Shaping a minibinder for a PRDM7-like methyltransferase

How can a small protein grip a surface that mixes acidic side chains, exposed loop backbone and aromatic rings? Polar groups need partners to replace the water they lose, while rings need close nonpolar cover. That is the problem at this site on histone-lysine N-methyltransferase PRDM7-like isoform X1 from Gadus chalcogrammus.

Target sequence: MFSELTTKNRKYLRMTTTSSVMSVGLSSSKSARSTVLSSSWLIDRPVAVGEKDRAKKTLPAGFEIRDSGIPGAGLGVFYCGDGGLPIGTHFGPYEGHRTDEEGTLESGYSWEIYKSRHNDYIDAKRETLSNWMRYVNCARNEEEQNLIAFQHKGGILYRSCGLVTSGAELLVWYGDEYARHLGIGFDRLWNNKSSTKVCLSVRVWFLCGTS

Starting 69-residue binder: PGHPPVTPGRLRRILERQRERNPEQFRRLKESGTLEDILEFREAMIRKFGFYVPPEMFVEVLLDYLRSL

A model of the two together, with the target as the first chain:
């Protein structure tokens, strides 16, 4: 176990992921042992680094890339399989160019990777170095979120955490552990319910700043 | 915006670069910016760069940055 776990589902995931090699298909890998833990994994289609349209070509079966339902967000990723996507289905890792902050400062496609000294970034701006996960949009609130992002073994994985029916857009947000490691204190804005801390922070800023 | 979140520190550095490109925008925000102006600026930044930042984080970081000018 290389990171802290915040839920039993996260703990079972890490045991499964740590002990296995990823496999092709919807699920079924060495890490998905029936006696310890089980989880679904959807593996990227293999595409050579540098290949034209690589990011779109890595998209697993059962998904489509098309215009996002979020105004102005461009493309999004949609589930189009039969039946619902099992909760706990895993995706990843997020692929891109690994770089420092200066190399990716204004990119809209970089995930920060927390480390003990210097954080790295994985930047999916260049499609020929990226996988399909670059097209997954962020959820704007907890109600629409159906994927959670988390760090594992120096990379970013996504996992389904809400109901994904056929036709649903995949919408991701990071988990509490990721936020804590990166000093992000605004995670509560994603909850539909006001938190006292979040509401108070906003009020303090407007009382003390310009408005 | 289907993009990974920025941290407050990274956002502050992005704002500094934006100020270098358009210092008058930041002067106007500091002198007479409203909540609506700030939230509109947030939307413009998201469209321009494609990253996502929650409104509360953007407001908090921007106001702190403006006070430092």
């Amino acid at each position: 176990m290389f990171s802290e776990l915040t839920t039993k589902n996260r703990k079972y995931l890490r045991m499964t992921t740590t002990s296995s090699v990823m496999s092709v298909g919807l699920s079924s890998s060495k890490s998905a042992r029936s006696t310890v833990l089980s989880s679904s994994w959807l593996i990227d289609r293999p595409v050579a680094v540098g290949e034209k349209d690589r990011a779109k070509k890595t998209l697993p079966a059962g998904f489509e890339i098309r215009d996002s339902g979020i105004p102005g967000a461009g493309l999004g990723v949609f589930y189009c399989g039969d039946g619902g996507l099992p909760i706990g289905t895993h995706f990843g890792p997020y692929e891109g160019h690994r770089t420092d902050e200066e190399g990716t400062l204004e990119s809209g496609y970089s995930w920060e990777i927390y480390k003990s000294r210097h954080n790295d970034y994985i930047d999916a701006k260049r499609e020929t170095l990226s996988n399909w996960m670059r097209y997954v949009n962020c959820a704007r609130n907890e109600e629409e979120q159906n994927l959670i992002a988390f760090q594992h073994k120096g990379g970013i994985l996504y996992r389904s955490c809400g109901l994904v029916t056929s036709g649903a857009e995949l919408l991701v947000w990071y988990g509490d552990e990721y936020a804590r490691h990166l000093g992000i204190g605004f995670d509560r804005l994603w909850n539909n319910k006001s938190s006292t801390k979040v509401c108070l922070s906003v009020r303090v800023w407007f009382l003390c700043g310009t408005s | 915006p289907g993009h990974p979140p920025v941290t407050p520190g990274r956002l502050r550095r992005i704002l500094e670069r934006q100020r270098e490109r358009n210092p008058e925008q930041f002067r106007r925000l500091k002198e007479s910016g409203t909540l609506e102006d700030i939230l509109e600026f947030r939307e413009a930044m998201i469209r321009k760069f494609g990253f996502y930042v929650p409104p509360e984080m953007f407001v908090e970081v921007l106001l702190d940055y403006l006070r430092s000018l």

All structures and outcomes here are computed predictions, untested by experiment. Each variant carries substitutions in the binder and is compared with the parent sequence, the best design so far.

1. Problem: Binder G9, in helix 1, has no steady target contact. What does G9->E do? Solution: It is predicted to be harmless, and the parent sequence stays. The glutamate only grazes target L182. Elsewhere, binder T7 and R10 gain contacts while R13 loses a salt bridge, changes that may offset each other.

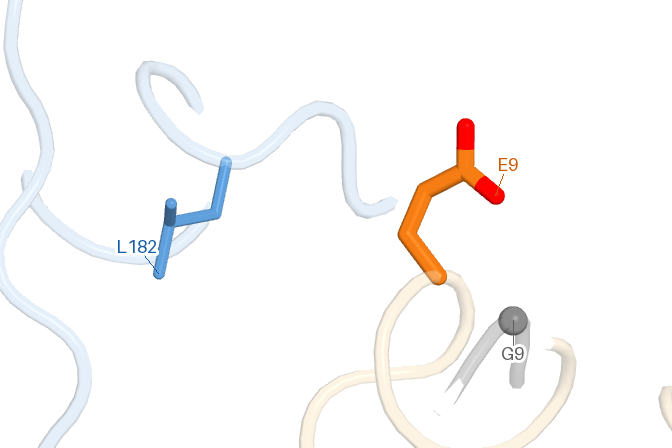
G9->E beside target L182, with the old side chain gray, the new one orange and target residues blue. These views use one predicted model apiece and draw its polar contacts as dashes; the text counts only contacts that most of the models share.

2. Problem: Binder loop residue P5 rests against target W111, W173 and Y174, and loop residue Y52 against target C138 and W173. How does P5->F + Y52->M fare? Solution: It ranks lower, and no reliable pose emerges. Packing around target W173 may suffer, but neither substitution can be blamed alone.

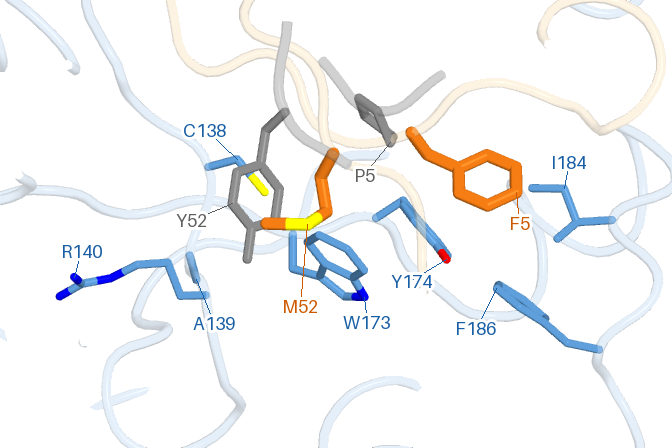
P5->F + Y52->M with target C138, W173 and Y174.

3. Problem: Binder R10, in helix 1, hydrogen-bonds to target S110 and the backbone of T104, L105 and S107, and lies against L105. What follows from R10->L? Solution: The variant is predicted to bind far more weakly and cannot be placed with confidence. Leucine's side chain donates no hydrogen bonds, so it probably forfeits arginine's whole polar network.

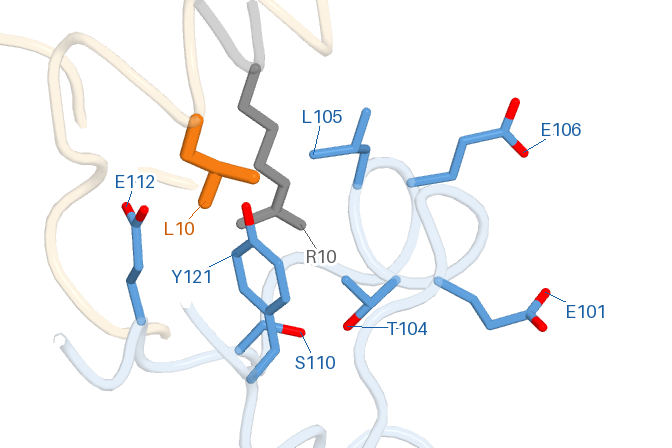
R10->L with target T104, L105 and S110.

4. Problem: Binder E20, in helix 1, makes no lasting target contact. Does E20->R matter? Solution: It ranks higher and becomes the parent sequence. The arginine finds no steady partner either, but the pose shifts: binder V6 gains a backbone hydrogen bond to target Y174, and binder T7 meets target Y174 and Y178, while some other contacts lapse. Added positive charge may suit this acidic site from a distance.

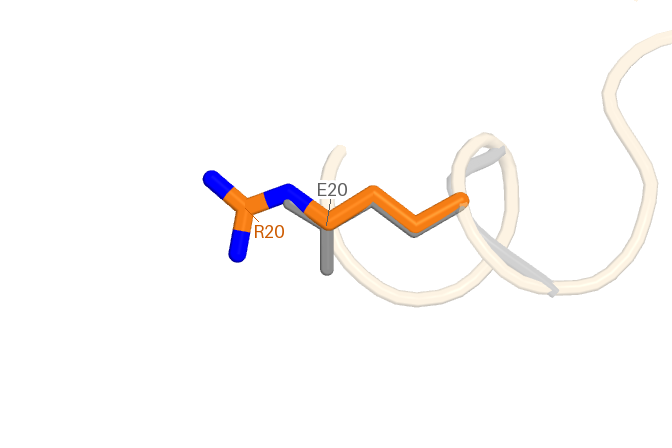
E20->R, with the earlier binder laid onto the variant's pose and no target residue close enough to draw.

5. Problem: Binder R13, in helix 1, touches target L105 and forms a salt bridge with E112; binder E56, in helix 4, brushes target L189 and V198. What about R13->G + E56->R? Solution: The pair ranks far lower, with no dependable pose. Glycine removes the salt bridge and may loosen the helix, though its effect is not isolated.

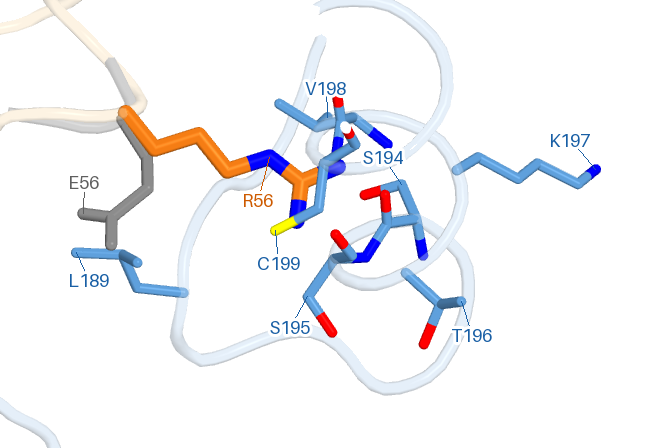
E56->R near target L189 and V198, with the variant laid onto the earlier design's pose.

6. Problem: Binder loop residue F51 skims target E106 and G108. What does F51->W bring? Solution: The variant is predicted to bind more tightly and is carried forward. Tryptophan hydrogen-bonds to the backbone of target E106 and covers G108, plausibly because its larger ring offers both reach and an NH donor.

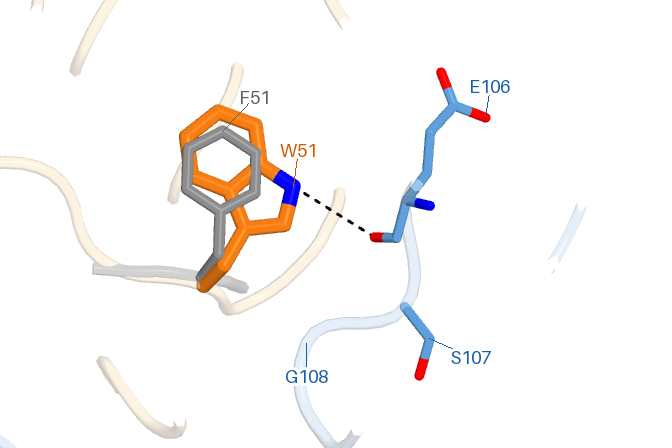
F51->W with target E106, S107 and G108.

7. Problem: Binder Y52 now lies against target C138, R140 and W173. How does Y52->H compare? Solution: It ranks lower. Histidine keeps target C138 and W173 but loses R140. The smaller ring probably covers this patch less well, despite new contacts from binder G2 and H3.

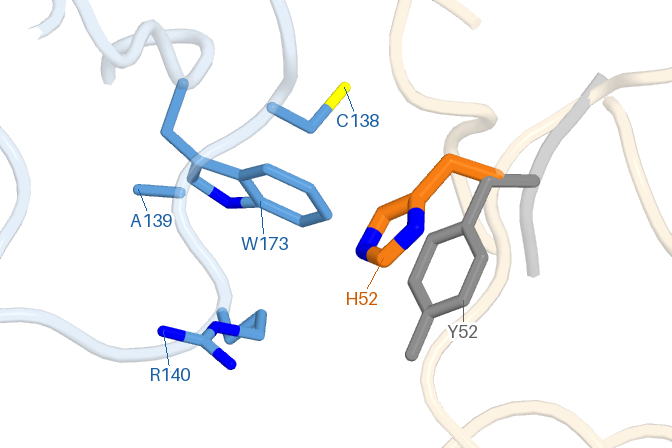
Y52->H with target C138, R140 and W173.

8. Problem: Binder G2, in the opening loop, shares a backbone hydrogen bond with target C138. What happens with G2->E? Solution: The substitution is predicted to be very harmful, leaving the pose uncertain. This position may need glycine's flexibility or lack room for a charged side chain.

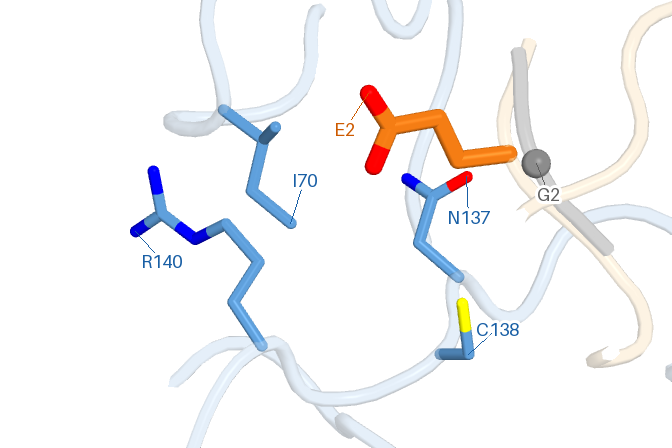
G2->E with target N137, C138 and R140.

9. Problem: Binder loop residue H3 touches target Y109 and hydrogen-bonds to the backbone of R134. Where does H3->K rank? Solution: It ranks lower. Lysine instead bonds to the backbone of target L75 and meets Y135 and N137, while binder T7, W51 and E56 lose contacts. A ring may fit beside target Y109 better than a flexible chain.

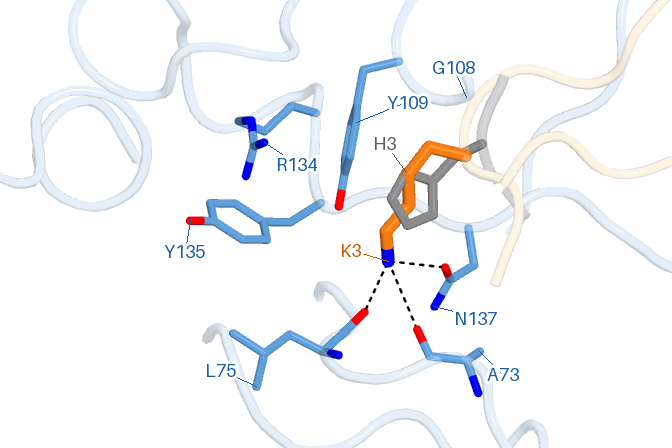
H3->K with target L75, Y109, R134, Y135 and N137.

10. Problem: Binder loop residue P4 sits against target Y109, S110 and W111. What is the effect of P4->V? Solution: It is predicted to be helpful and joins the parent sequence. Valine keeps those contacts and adds packing and a backbone hydrogen bond with target G108, although binder W51 leaves that residue. The backbone NH, which proline lacks, is a likely reason.

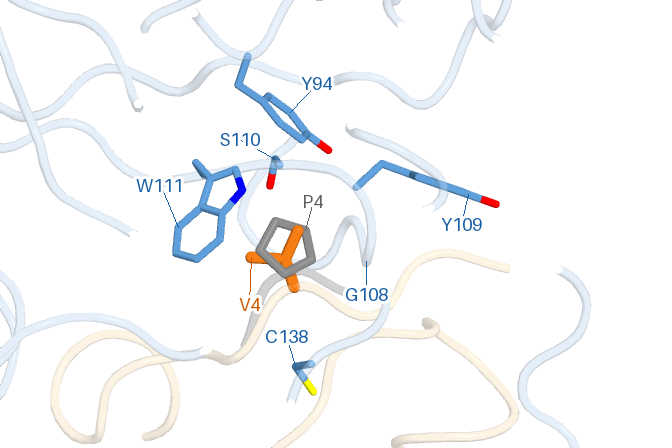
P4->V with target G108, Y109, S110 and W111.

11. Problem: Binder V61, in helix 4, leans on target F186. Does V61->T change anything? Solution: The ranking hardly moves, so valine stays. Threonine has no steady contact and binder D64 also leaves target F186, but binder M57 reaches it, perhaps compensating.

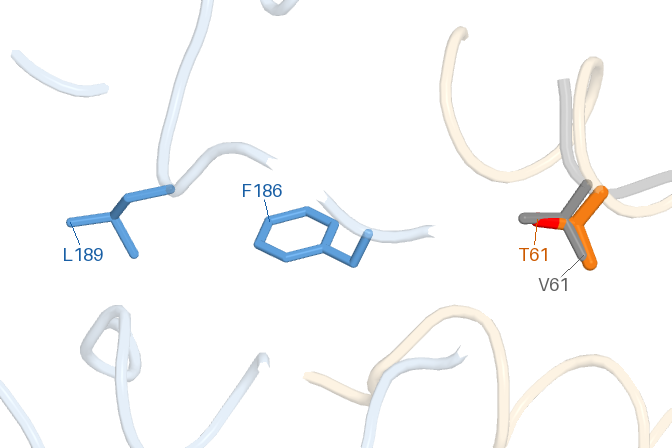
V61->T with target F186 and L189.

12. Problem: Binder L35, in helix 3, grazes target V202, and binder D64, in helix 4, touches target F186. What comes of L35->F + D64->E? Solution: The pair is predicted to be harmless but is not kept. Neither new residue holds a contact, while binder G2 and H3 gain hydrogen bonds. The lost contacts seem peripheral.

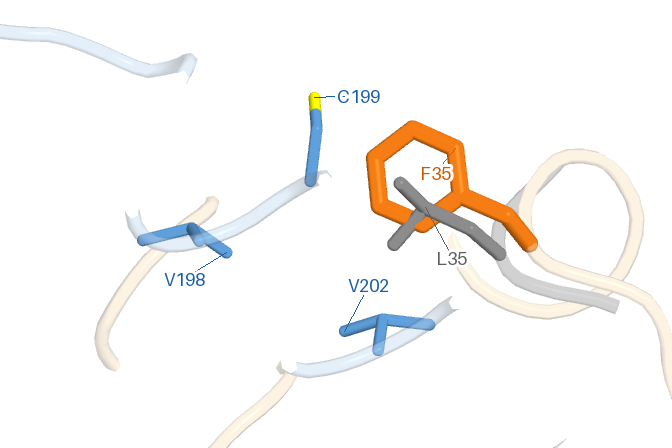
L35->F with target V198, C199 and V202.

13. Problem: Binder P55, in helix 4, has no stable target partner. How does P55->E fare? Solution: It ranks about level, leaving the parent sequence unchanged. Glutamate also finds no partner, which probably explains the indifference.

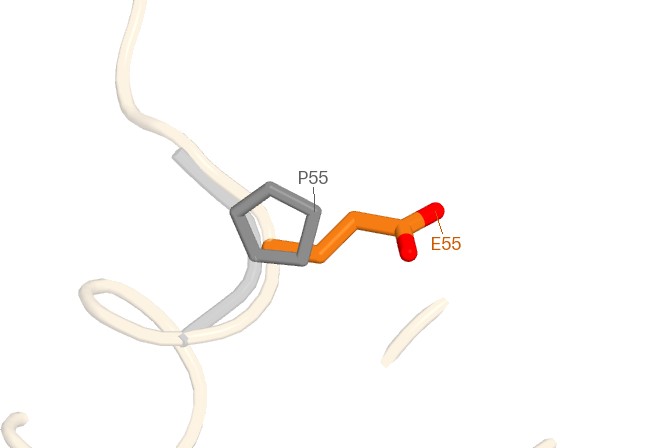
P55->E, with no target residue near enough to show.

14. Problem: Binder R21, in helix 1, forms a salt bridge with target E106. What does R21->Q do? Solution: Predicted binding is about the same, and arginine stays. The bridge disappears, but binder Q18 and W51 gain hydrogen bonds to target E106 and may make up for it.

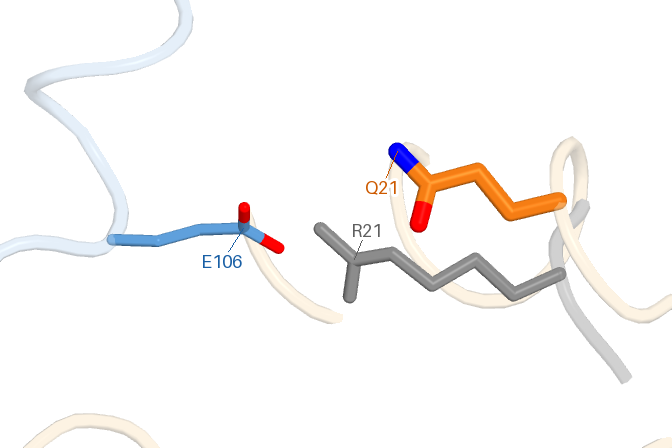
R21->Q with target E106.

15. Problem: Binder R67, in helix 4, rests on target W205. What follows the charge reversal R67->E? Solution: It is predicted to be harmless and is not adopted. That contact vanishes, as does binder D64's with target F186, suggesting that this end of the helix contributes little.

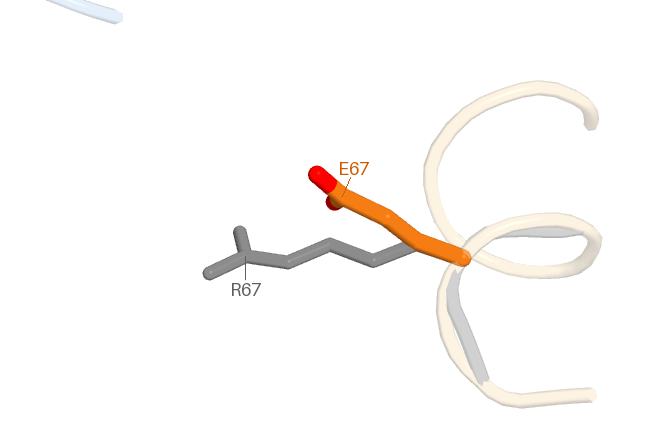
R67->E, with the earlier binder laid onto the variant's pose and no target residue within drawing range.

16. Problem: Binder F49, in helix 3, presses on target E106 and shares a backbone hydrogen bond with G108. How does F49->V compare? Solution: The variant is predicted to bind far more weakly. Valine keeps both interactions, so the contacts do not explain the drop. A smaller, beta-branched residue might support the binder's own fold less well.

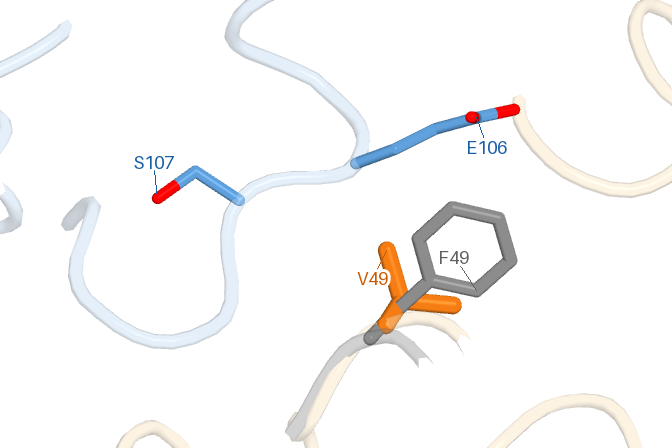
F49->V with target E106 and S107.

17. Problem: In helix 4, binder E56 touches target V198, and binder E60 brushes target F186, L189 and S201. What results from E56->K + E60->H? Solution: The variant ranks higher and becomes the parent sequence. Neither new residue has a steady contact, and binder V61 and D64 leave target F186. However, binder P8 reaches target I184, and binder R13 gains a salt bridge with target E101. Shedding negative charge may help, though neither substitution earns the credit alone.

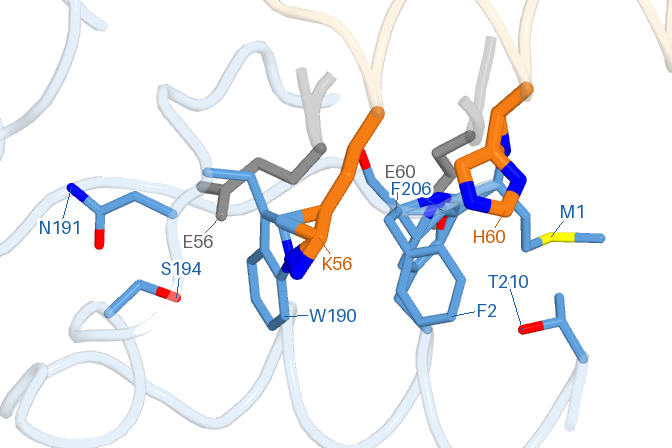
E56->K + E60->H with target W190, N191, S194 and F206.

The best design carries P4->V + E20->R + F51->W + E56->K + E60->H. It ranks far higher than the start, and its interface is predicted with confidence.

Final sequence: PGHVPVTPGRLRRILERQRRRNPEQFRRLKESGTLEDILEFREAMIRKFGWYVPPKMFVHVLLDYLRSL

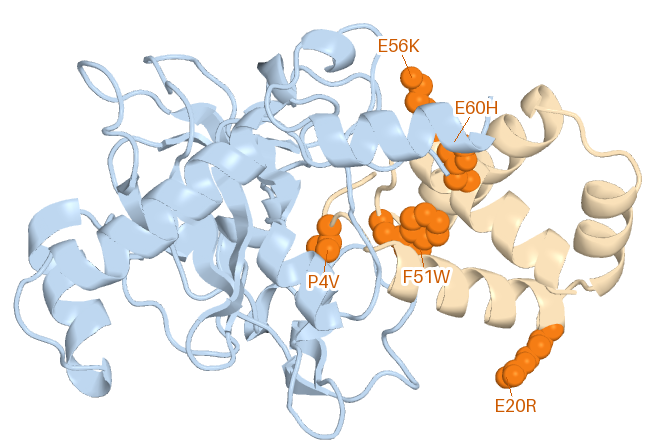
The final complex, with the target pale blue, the binder pale orange and side chains that differ from the start as orange spheres.

What does this target want? The predictions favor a closely fitted opening loop on the binder: glycine at 2, histidine at 3 beside target Y109, and valine at 4, whose backbone pairs with target G108. Binder P5 sits among target W111, W173 and Y174, though it is never changed alone.

Along helix 1, they favor arginine at binder position 10 to hydrogen-bond with the target's loop backbone. Binder R13, R17 and the more replaceable R21 pair with target glutamates, while binder I14 covers target L105 and E106. Large aromatics are preferred at binder positions 49 and 51, against target E106, and at 52, against target C138, R140 and W173.

Less negative charge around binder positions 20, 56 and 60 also appears favorable, whereas positions 9, 35, 55, 61, 64 and 67 tolerate the substitutions tried. The predictions argue against glutamate at 2, lysine at 3, a nonpolar replacement at 10, and smaller side chains at 49 or 52.